Changing a nanobody against a clan AA aspartic protease, one variant at a time

The target is a clan AA aspartic protease from Candidatus Bathyarchaeota archaeon.

Target sequence: MAVRVKLRILVKDLEKLCETVALVNSGFETTTPQLLIPRRLAEELAIWPGMLPEAKIVAYGTAGGVVKNYLIPNIVEVSIVEEDVQSKCIADLVISEIEEEVLISDKLTGKLGIVLEDVGEGLYSLKMIQTERLEAPIHHNTGKINTIKVRTKQVMNVLCPRLR

Starting nanobody, numbered sequentially along the chain: QVQLVESGGGLVQAGGTLKLSCAASGSLSIFNQLAWYRQAPGKQRELVASITSRGRTDYADSVKGRFTISKDNAENTLYLRMNSLKPEDTAVYYCKAVLLLNLKFQKYWGQGTQVTVSS

Predicted structure:
């Protein structure tokens, strides 16, 4: 089980906005805040394919060995989709040919203010100007474990809003 | 350097039709996104319609169902067909092209074409 959060991904220069669920991947260590996405989501964001001969291919270590991904610096703005949350961060985009989930690097996790409370239960909190918090999710007490349960919200959906 | 030139604007009565063109000095196929924007007097420039390199289109709610964006890669021309025009569509219309180059988005704008819809 792992912590997953709902993100809003904005490509400002294209005015393309997408909401998706991302895995807070402990041990995804990078020197910059990075968001790793599957190629299909990069296609939805109009970044793939196109003229990407200038994209950098970077080797990443995983539990299964070294893989190579496309790195595009500083082209997305990432924010948490939660009530009363204003945390956001400019991030590098990493495009994976093999990964099926959206992954958040440790540096991006920190920049978004995400604190892991109980990874086995999928529980997290957000550091922010005013809130609080940290409430035990109601869904946690009802036995719904496989979703993000920070608050009373549960079900995640992947939307890529057009124009906005 | 890419140059974009809009044409096809003019004066039209409400309910009428116009077709805008945006001629590019180079290939349209290289761009990640092509778009039409408009700016009405006293308002900020707003996105009207966009089309991606793969042909996916998106429209502002205010024009959905009335406007159609398309491109012709052989003629290096982007189009906006505007049907059922309303006085609220009066604006300067701009063509925009966006290319991811050297790990950064490069943006190119045309000079605009005036569309005036009389009531």
């Amino acid at each position: 089980m792992a912590v997953r959060v709902k993100l809003r991904i904005l490509v400002k220069d294209l005015e393309k906005l997408c909401e998706t669920v991302a895995l807070v991947n402990s041990g995804f260590e990078t020197t910059t805040p990075q968001l790793l996405i599957p190629r299909r989501l990069a296609e939805e964001l109009a970044i793939w394919p196109g003229m990407l001969p200038e994209a950098k291919i970077v080797a990443y270590g995983t539990a299964g060995g070294v893989v190579k991904n496309y790195l595009i610096p500083n082209i997305v703005e990432v924010s948490i989709v939660e009530e009363d949350v204003q945390s956001k961060c400019i991030a590098d985009l990493v495009i994976s040919e093999i990964e099926e989930e959206v992954l958040i690097s440790d540096k991006l996790t920190g920049k978004l203010g995400i604190v892991l409370e109980d990874v086995g239960e999928g529980l997290y909190s957000l550091k922010m100007i005013q809130t609080e918090r940290l409430e035990a999710p109601i869904h946690h007490n009802t036995g719904k474990i496989n979703t993000i349960k920070v608050r009373t919200k549960q079900v995640m959906n992947v939307l890529c809003p057009r124009l906005r | 350097q890419v140059q974009l030139v809009e044409s096809g604007g003019g004066l039209v009565q409400a309910g009428g039709t116009l077709k805008l063109s945006c001629a590019a000095s180079g290939s349209l196929s290289i761009f990640n996104q092509l778009a039409w924007y408009r700016q009405a007097p006293g308002k900020q420039r707003e996105l009207v319609a966009s089309i991606t390199s793969r042909g996916r289109t998106d429209y502002a709610d205010s024009v959905k169902g009335r406007f159609t964006i398309s491109k012709d890669n052989a003629e290096n021309t982007l189009y906006l067909r505007m049907n059922s025009l309303k006085p609220e569509d009066t604006a300067v219309y701009y063509c925009k092209a966006v290319l991811l180059l050297n790990l950064k988005f490069q943006k190119y704008w045309g000079q605009g074409t005036q569309v005036t819809v009389s009531s």

The structures and the binding outcomes described here all come from computation; none of them was measured.

The first variant puts leucine in place of Arg54 and valine in place of Leu101. As long as both changes are included, the binder is predicted to underperform the starting design by a wide margin. Arg54, in CDR2, rests against the target's Pro49, and Leu101, in CDR3, rests against the target's Glu54. With the changes, the model finds no placement it can trust, so no new contacts can be read. Both new side chains are greasy and of modest size, and the old contacts do not explain so large a drop. The starting design remains the current lead.

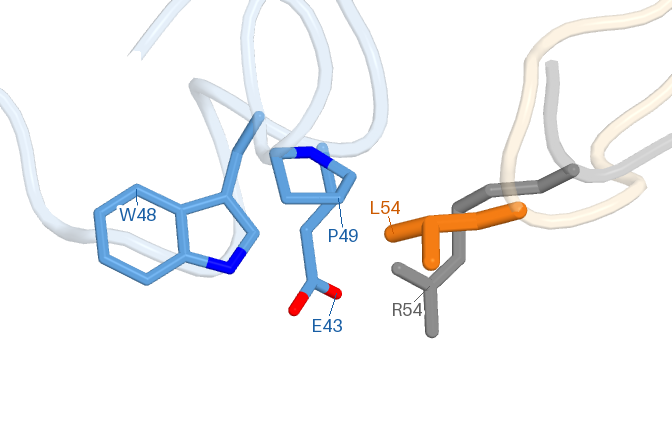
Close-up of leucine in place of Arg54, with the old side chain gray, the new one orange, and the target's Glu43, Trp48 and Pro49 in blue. Each close-up shows one of several predicted models, with close polar atoms joined by dashes; the text counts only contacts that most of the models share.

The next variant carries tryptophan in place of Arg54 and tyrosine in place of Arg56. It would seem from the prediction that this pair leaves affinity for the target much lower. In the current lead, Arg56 of CDR2 forms a salt bridge with the target's Glu44, though it also sits near Lys16, a like charge. Neither new residue gets a dependable position. The pair gives up two positive charges for two bulky rings, and losing the partner of Glu44 may be part of the cost, but the two changes cannot be separated. The lead is unchanged.

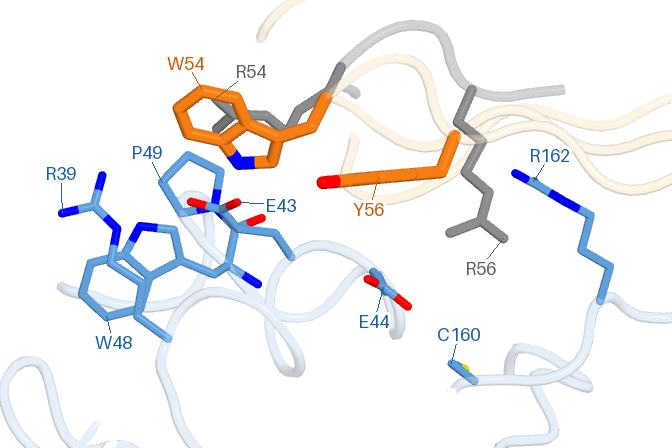
Close-up of tryptophan in place of Arg54 and tyrosine in place of Arg56, with target residues including Glu43, Glu44, Trp48 and Pro49.

Now consider tyrosine in place of Asp58. This variant probably binds much less strongly, by the computed ranking. Asp58, also in CDR2, forms a salt bridge with the target's Lys16, on a strand, and touches Leu163 in a loop. The modelled complex with tyrosine is not reliable enough to show what replaces those contacts. A likely reason for the loss is charge: tyrosine is neutral and cannot pair with a lysine as aspartate does. Asp58 stays in the lead.

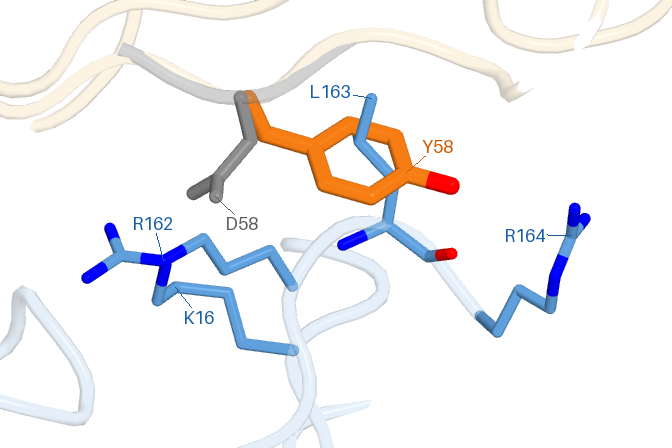
Close-up of tyrosine in place of Asp58, laid onto the earlier design's pose, with the target's Lys16, Arg162, Leu163 and Arg164.

Threonine in place of Arg54 comes next. In comparison to the current lead, the binder carrying this change shows a large predicted loss of affinity for the target. Arg54 has a long side chain that reaches the target's Pro49, at a helix. Threonine is much shorter, so it may simply offer less surface there, although without a settled pose this cannot be checked. The current lead keeps its arginine.

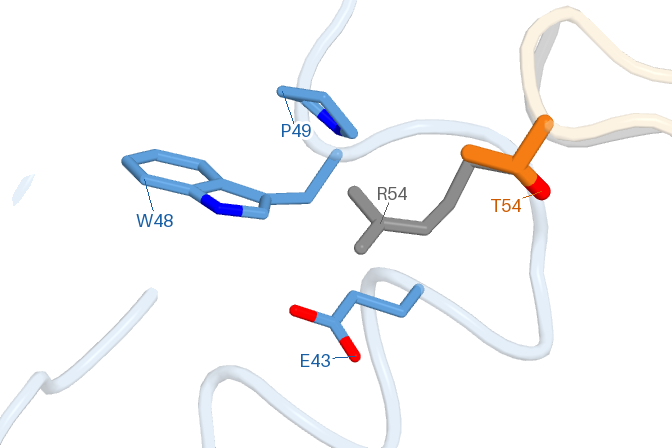
Close-up of threonine in place of Arg54, laid onto the earlier design's pose, with the target's Glu43, Trp48 and Pro49.

The following variant has tyrosine in place of Phe105. Binding after this change is predicted to be much worse than that of the current lead. Phe105, in CDR3, lies against the target's Val11, Asp13, Leu14 and Ile75, a mostly greasy group. Tyrosine keeps the ring but adds a polar hydroxyl, which probably sits poorly among such neighbors. The model is unsure where the altered binder goes, and the lead stands.

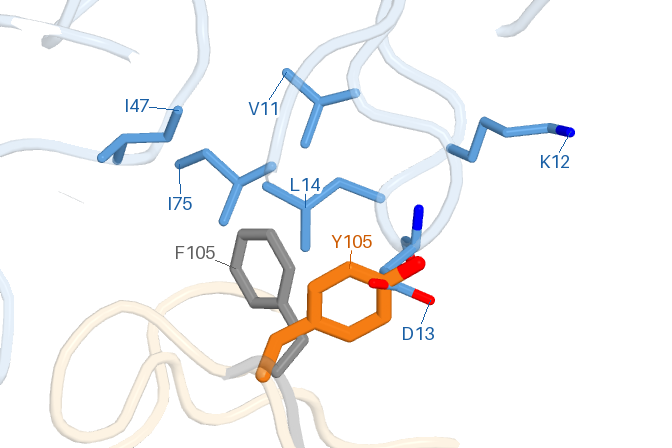
Close-up of tyrosine in place of Phe105, laid onto the earlier design's pose, with target residues including Val11, Asp13, Leu14 and Ile75.

Two changes come together in the next variant: glutamate in place of Asp58 and methionine in place of Phe105. In the prediction, the pair greatly weakens binding to the target. Glutamate keeps the negative charge that faces the target's Lys16 but is longer; methionine stays greasy but has no aromatic ring to set against Val11, Leu14 and Ile75. Either difference could matter, and this variant cannot say which does. No contact at either position is modelled with confidence, and neither change is carried forward.

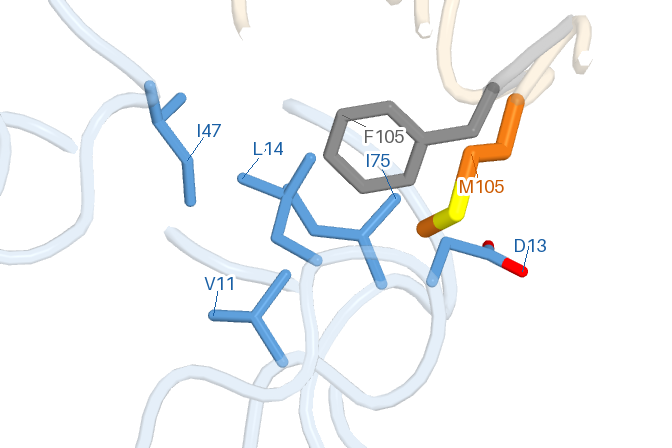
Close-up of methionine in place of Phe105, laid onto the earlier design's pose, with target residues including Val11, Asp13, Leu14 and Ile75.

Next is arginine in place of Ser50. As long as this change is included, the binder is expected to underperform the current lead by a large margin. Ser50, in CDR2, makes only slight contact with the target's Leu163. Arginine is far larger and carries a positive charge, and a spot filled by a small serine may have no room for it. The predicted pose is too uncertain to test that idea. Serine remains.

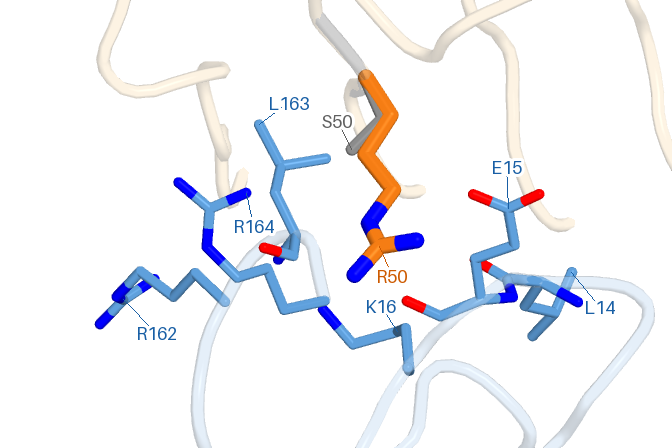
Close-up of arginine in place of Ser50, laid onto the earlier design's pose, with target residues including Lys16, Arg162, Leu163 and Arg164.

Aspartate in place of Asn32 changes CDR1. It would seem that this leaves the predicted affinity for the target much lower. The side chain of Asn32 hydrogen-bonds to the backbone of the target's Ala46, in a loop. Aspartate is nearly the same size, but it trades a neutral amide for a negative charge, which is probably a poorer match for that bond. Its own contacts cannot be read with any assurance. The current lead does not change.

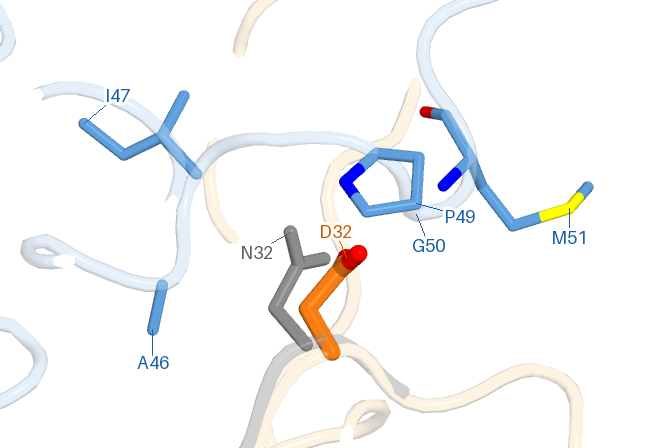
Close-up of aspartate in place of Asn32, laid onto the earlier design's pose, with target residues including Ala46, Ile47 and Gly50.

The variant with tyrosine in place of Lys107 probably binds much less strongly, again by prediction. Lys107, in CDR3, forms a salt bridge with the target's Asp13. Tyrosine has no positive charge to offer an aspartate, and that loss is the simplest explanation. The model does not commit to a position for the new ring, so Lys107 is kept.

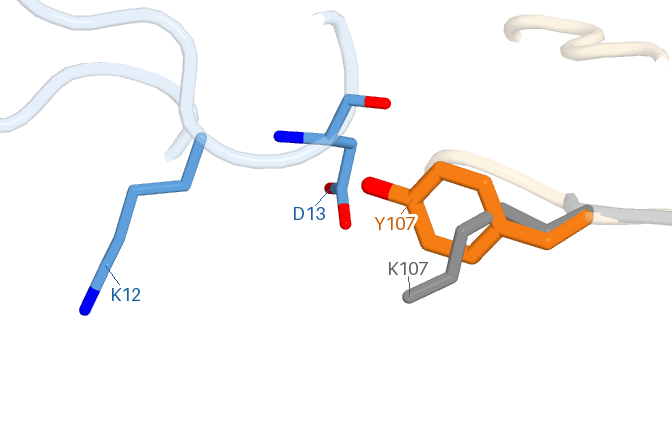
Close-up of tyrosine in place of Lys107, laid onto the earlier design's pose, with the target's Lys12 and Asp13.

Back in CDR1, the next variant has methionine in place of Gln33. In comparison to the current lead, this binder shows a large loss of predicted affinity for the target. The side chain of Gln33 both touches the target's Leu14 and hydrogen-bonds to its backbone. Methionine is similar in length and could suit a leucine, but it is a poor stand-in for an amide in a hydrogen bond. No trustworthy pose emerges, and glutamine stays.

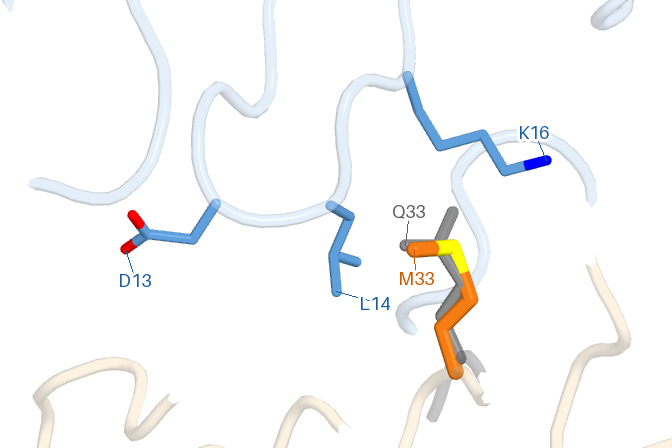
Close-up of methionine in place of Gln33, with the target's Asp13, Leu14 and Lys16.

The next variant combines leucine in place of Arg54 with isoleucine in place of Arg56. Binding after these changes is predicted to be better than that of the current lead, a plain gain. Leu54 now lies against the target's Glu43 and Pro49, and Ile56 against Glu44. The salt bridge from Arg56 to Glu44 is gone, and so is the one from Asp58 to Lys16. One plausible benefit is that Arg56 no longer places a like charge near Lys16. The credit belongs to the pair, since neither change is tested alone here. This variant becomes the current lead.

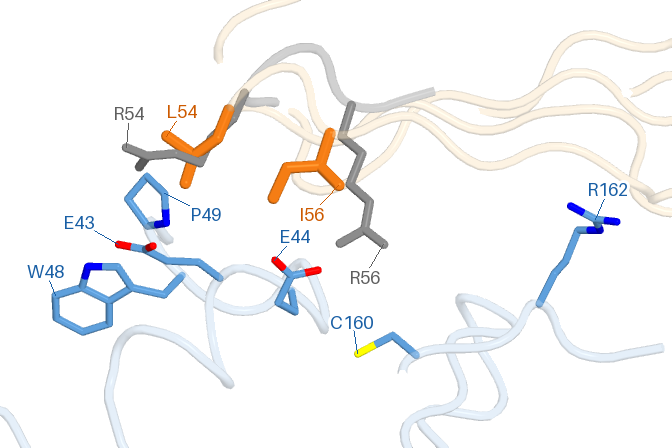
Close-up of leucine in place of Arg54 and isoleucine in place of Arg56, with target residues including Glu43, Glu44, Trp48 and Pro49.

Onto that lead goes serine in place of Thr52, also in CDR2. The change is predicted to strengthen binding to the target, again plainly. Thr52 touches the target's Ala46, and Ser52 still does. Elsewhere, the salt bridge between Asp58 and the target's Lys16 returns. Serine is slightly smaller than threonine, which may ease the fit beside Ala46 and let the loop settle. Ser52 joins the lead.

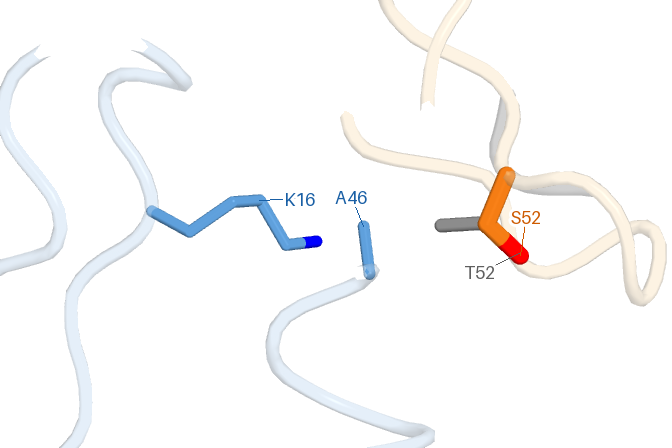
Close-up of serine in place of Thr52, with the target's Lys16 and Ala46.

The next pair is lysine in place of Leu100 and tyrosine in place of Phe105. As long as both are included, the binder is predicted to fall far short of the current lead. Leu100, in CDR3, sits against the target's Ile72, where a charged lysine is likely a poor match. Tyr105 brings its hydroxyl back to the greasy patch around Val11, Leu14 and Ile75. The two effects cannot be divided, and the placement is again unreliable. The lead holds.

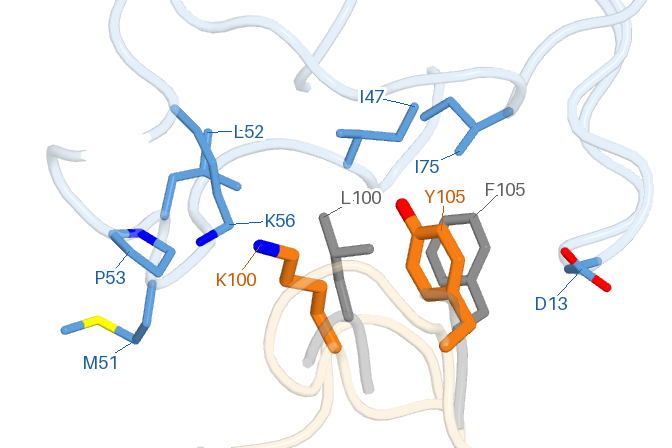
Close-up of lysine in place of Leu100 and tyrosine in place of Phe105, laid onto the earlier design's pose, with target residues including Asp13, Met51 and Ile75.

Valine in place of Leu101 now appears by itself. It would seem that this leaves predicted affinity for the target about where it was. In the current lead, Leu101 has no steady contact with the target; Val101 just grazes Glu54, while Asp58 gains a hydrogen bond to the backbone of Leu163. Exchanging one greasy side chain for a slightly smaller one at a loosely held position probably alters little. With no clear gain, the lead keeps Leu101.

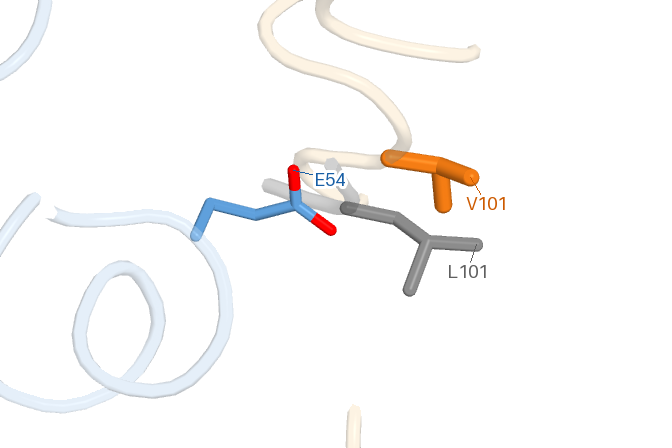
Close-up of valine in place of Leu101, with the target's Glu54.

Next comes glutamine in place of Leu99, in CDR3. This variant probably binds more strongly, a plain predicted gain. Neither the old leucine nor the new glutamine holds a steady contact with the target, so the position's own contacts do not explain the result. The differences lie elsewhere: Asn32 now touches the target's Gly50, Leu54 reaches Trp48, and Ile56 meets Glu43. A polar side chain may be more at ease than a greasy one where no partner covers it. Gln99 is carried forward.

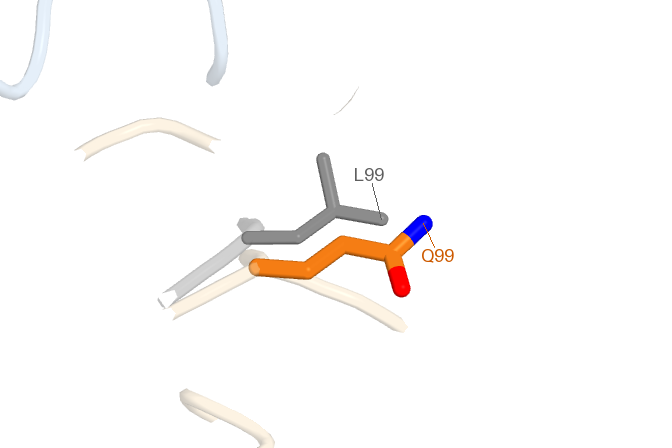
Close-up of glutamine in place of Leu99, where no target residue is close enough to be drawn.

The next variant has phenylalanine in place of Leu54. In comparison to the current lead, it shows a large predicted loss of affinity for the target. Leu54 touches Glu43, Trp48 and Pro49; Phe54 keeps only Glu43. The larger, flat ring probably does not fit the space that leucine fills, and the contacts with Trp48 and Pro49 go with it. Leucine stays.

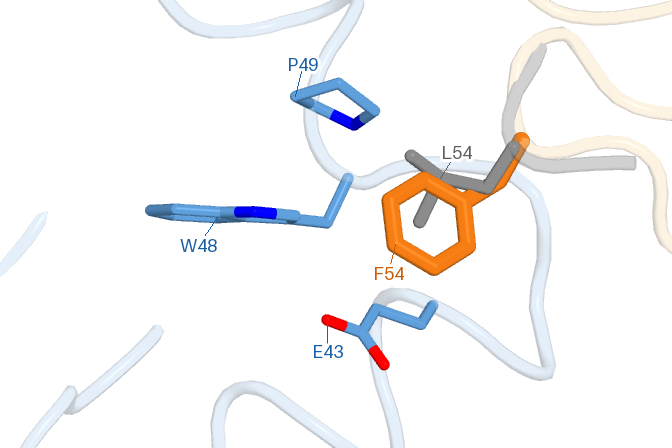
Close-up of phenylalanine in place of Leu54, with the target's Glu43, Trp48 and Pro49.

Finally, histidine takes the place of Asn32. Binding after this change is predicted to be much worse than that of the current lead. Asn32 now hydrogen-bonds to the backbone of both Ala46 and Ile47 on the target and touches Gly50. Histidine is polar too, but it is bulkier and lacks the amide, so it may not serve this tight group equally well. Its pose is not dependable, and the lead remains as it was.

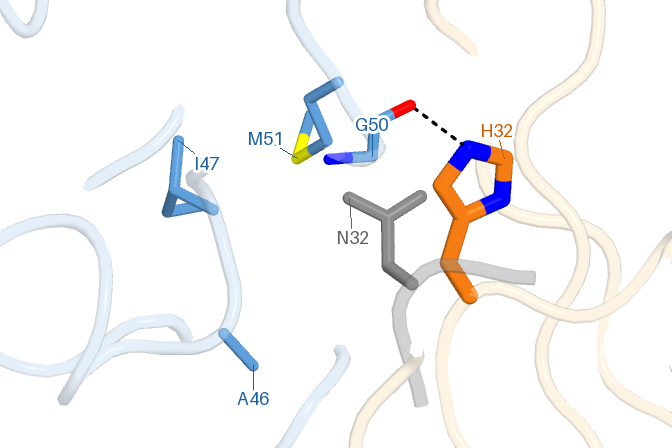
Close-up of histidine in place of Asn32, with the target's Ala46, Ile47, Gly50 and Met51.

The overall best is therefore the variant with Leu54, Ile56, Ser52 and Gln99, predicted to bind far better than the starting design.

Final sequence: QVQLVESGGGLVQAGGTLKLSCAASGSLSIFNQLAWYRQAPGKQRELVASISSLGITDYADSVKGRFTISKDNAENTLYLRMNSLKPEDTAVYYCKAVQLLNLKFQKYWGQGTQVTVSS

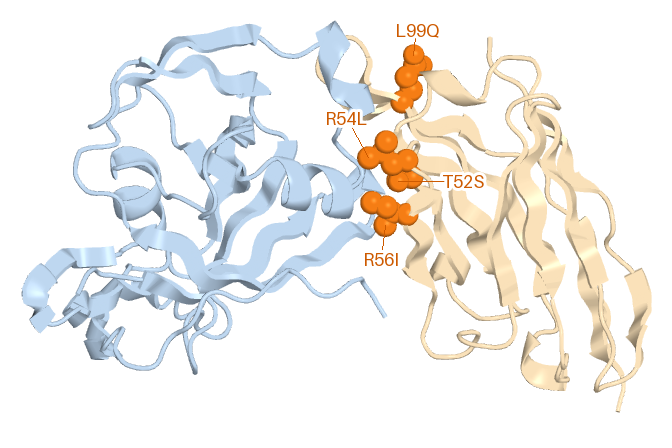
The whole final complex, with the target pale blue, the binder pale orange, and the side chains that differ from the start shown as orange spheres.

What does this target want from a binder? In CDR1, the predictions favor amides: Asn32 for the backbone of Ala46 and Ile47, and Gln33 for Leu14 and its backbone. Charge, extra bulk or a purely greasy side chain did poorly there. In CDR2, they favor a mid-sized greasy residue at 54, near Glu43, Trp48 and Pro49, in company with isoleucine at 56; aromatic rings and threonine at 54 fared badly, though the tryptophan came with a second change. Small residues suit 50 and 52. Aspartate suits 58, facing Lys16, although one improved variant lost that salt bridge, and glutamate was tried only alongside another change.

In CDR3, the predictions favor phenylalanine at 105, against Val11, Asp13 and Leu14, and a positive charge at 107 for Asp13. A greasy residue at 100 looks sensible, but lysine was never tested there alone. Position 101 tolerates a small trim, and 99 accepts a polar residue. The things to avoid are a hydroxyl in the greasy patch, a large charged side chain where a small one sits, and the loss of a charge that has a partner across the interface.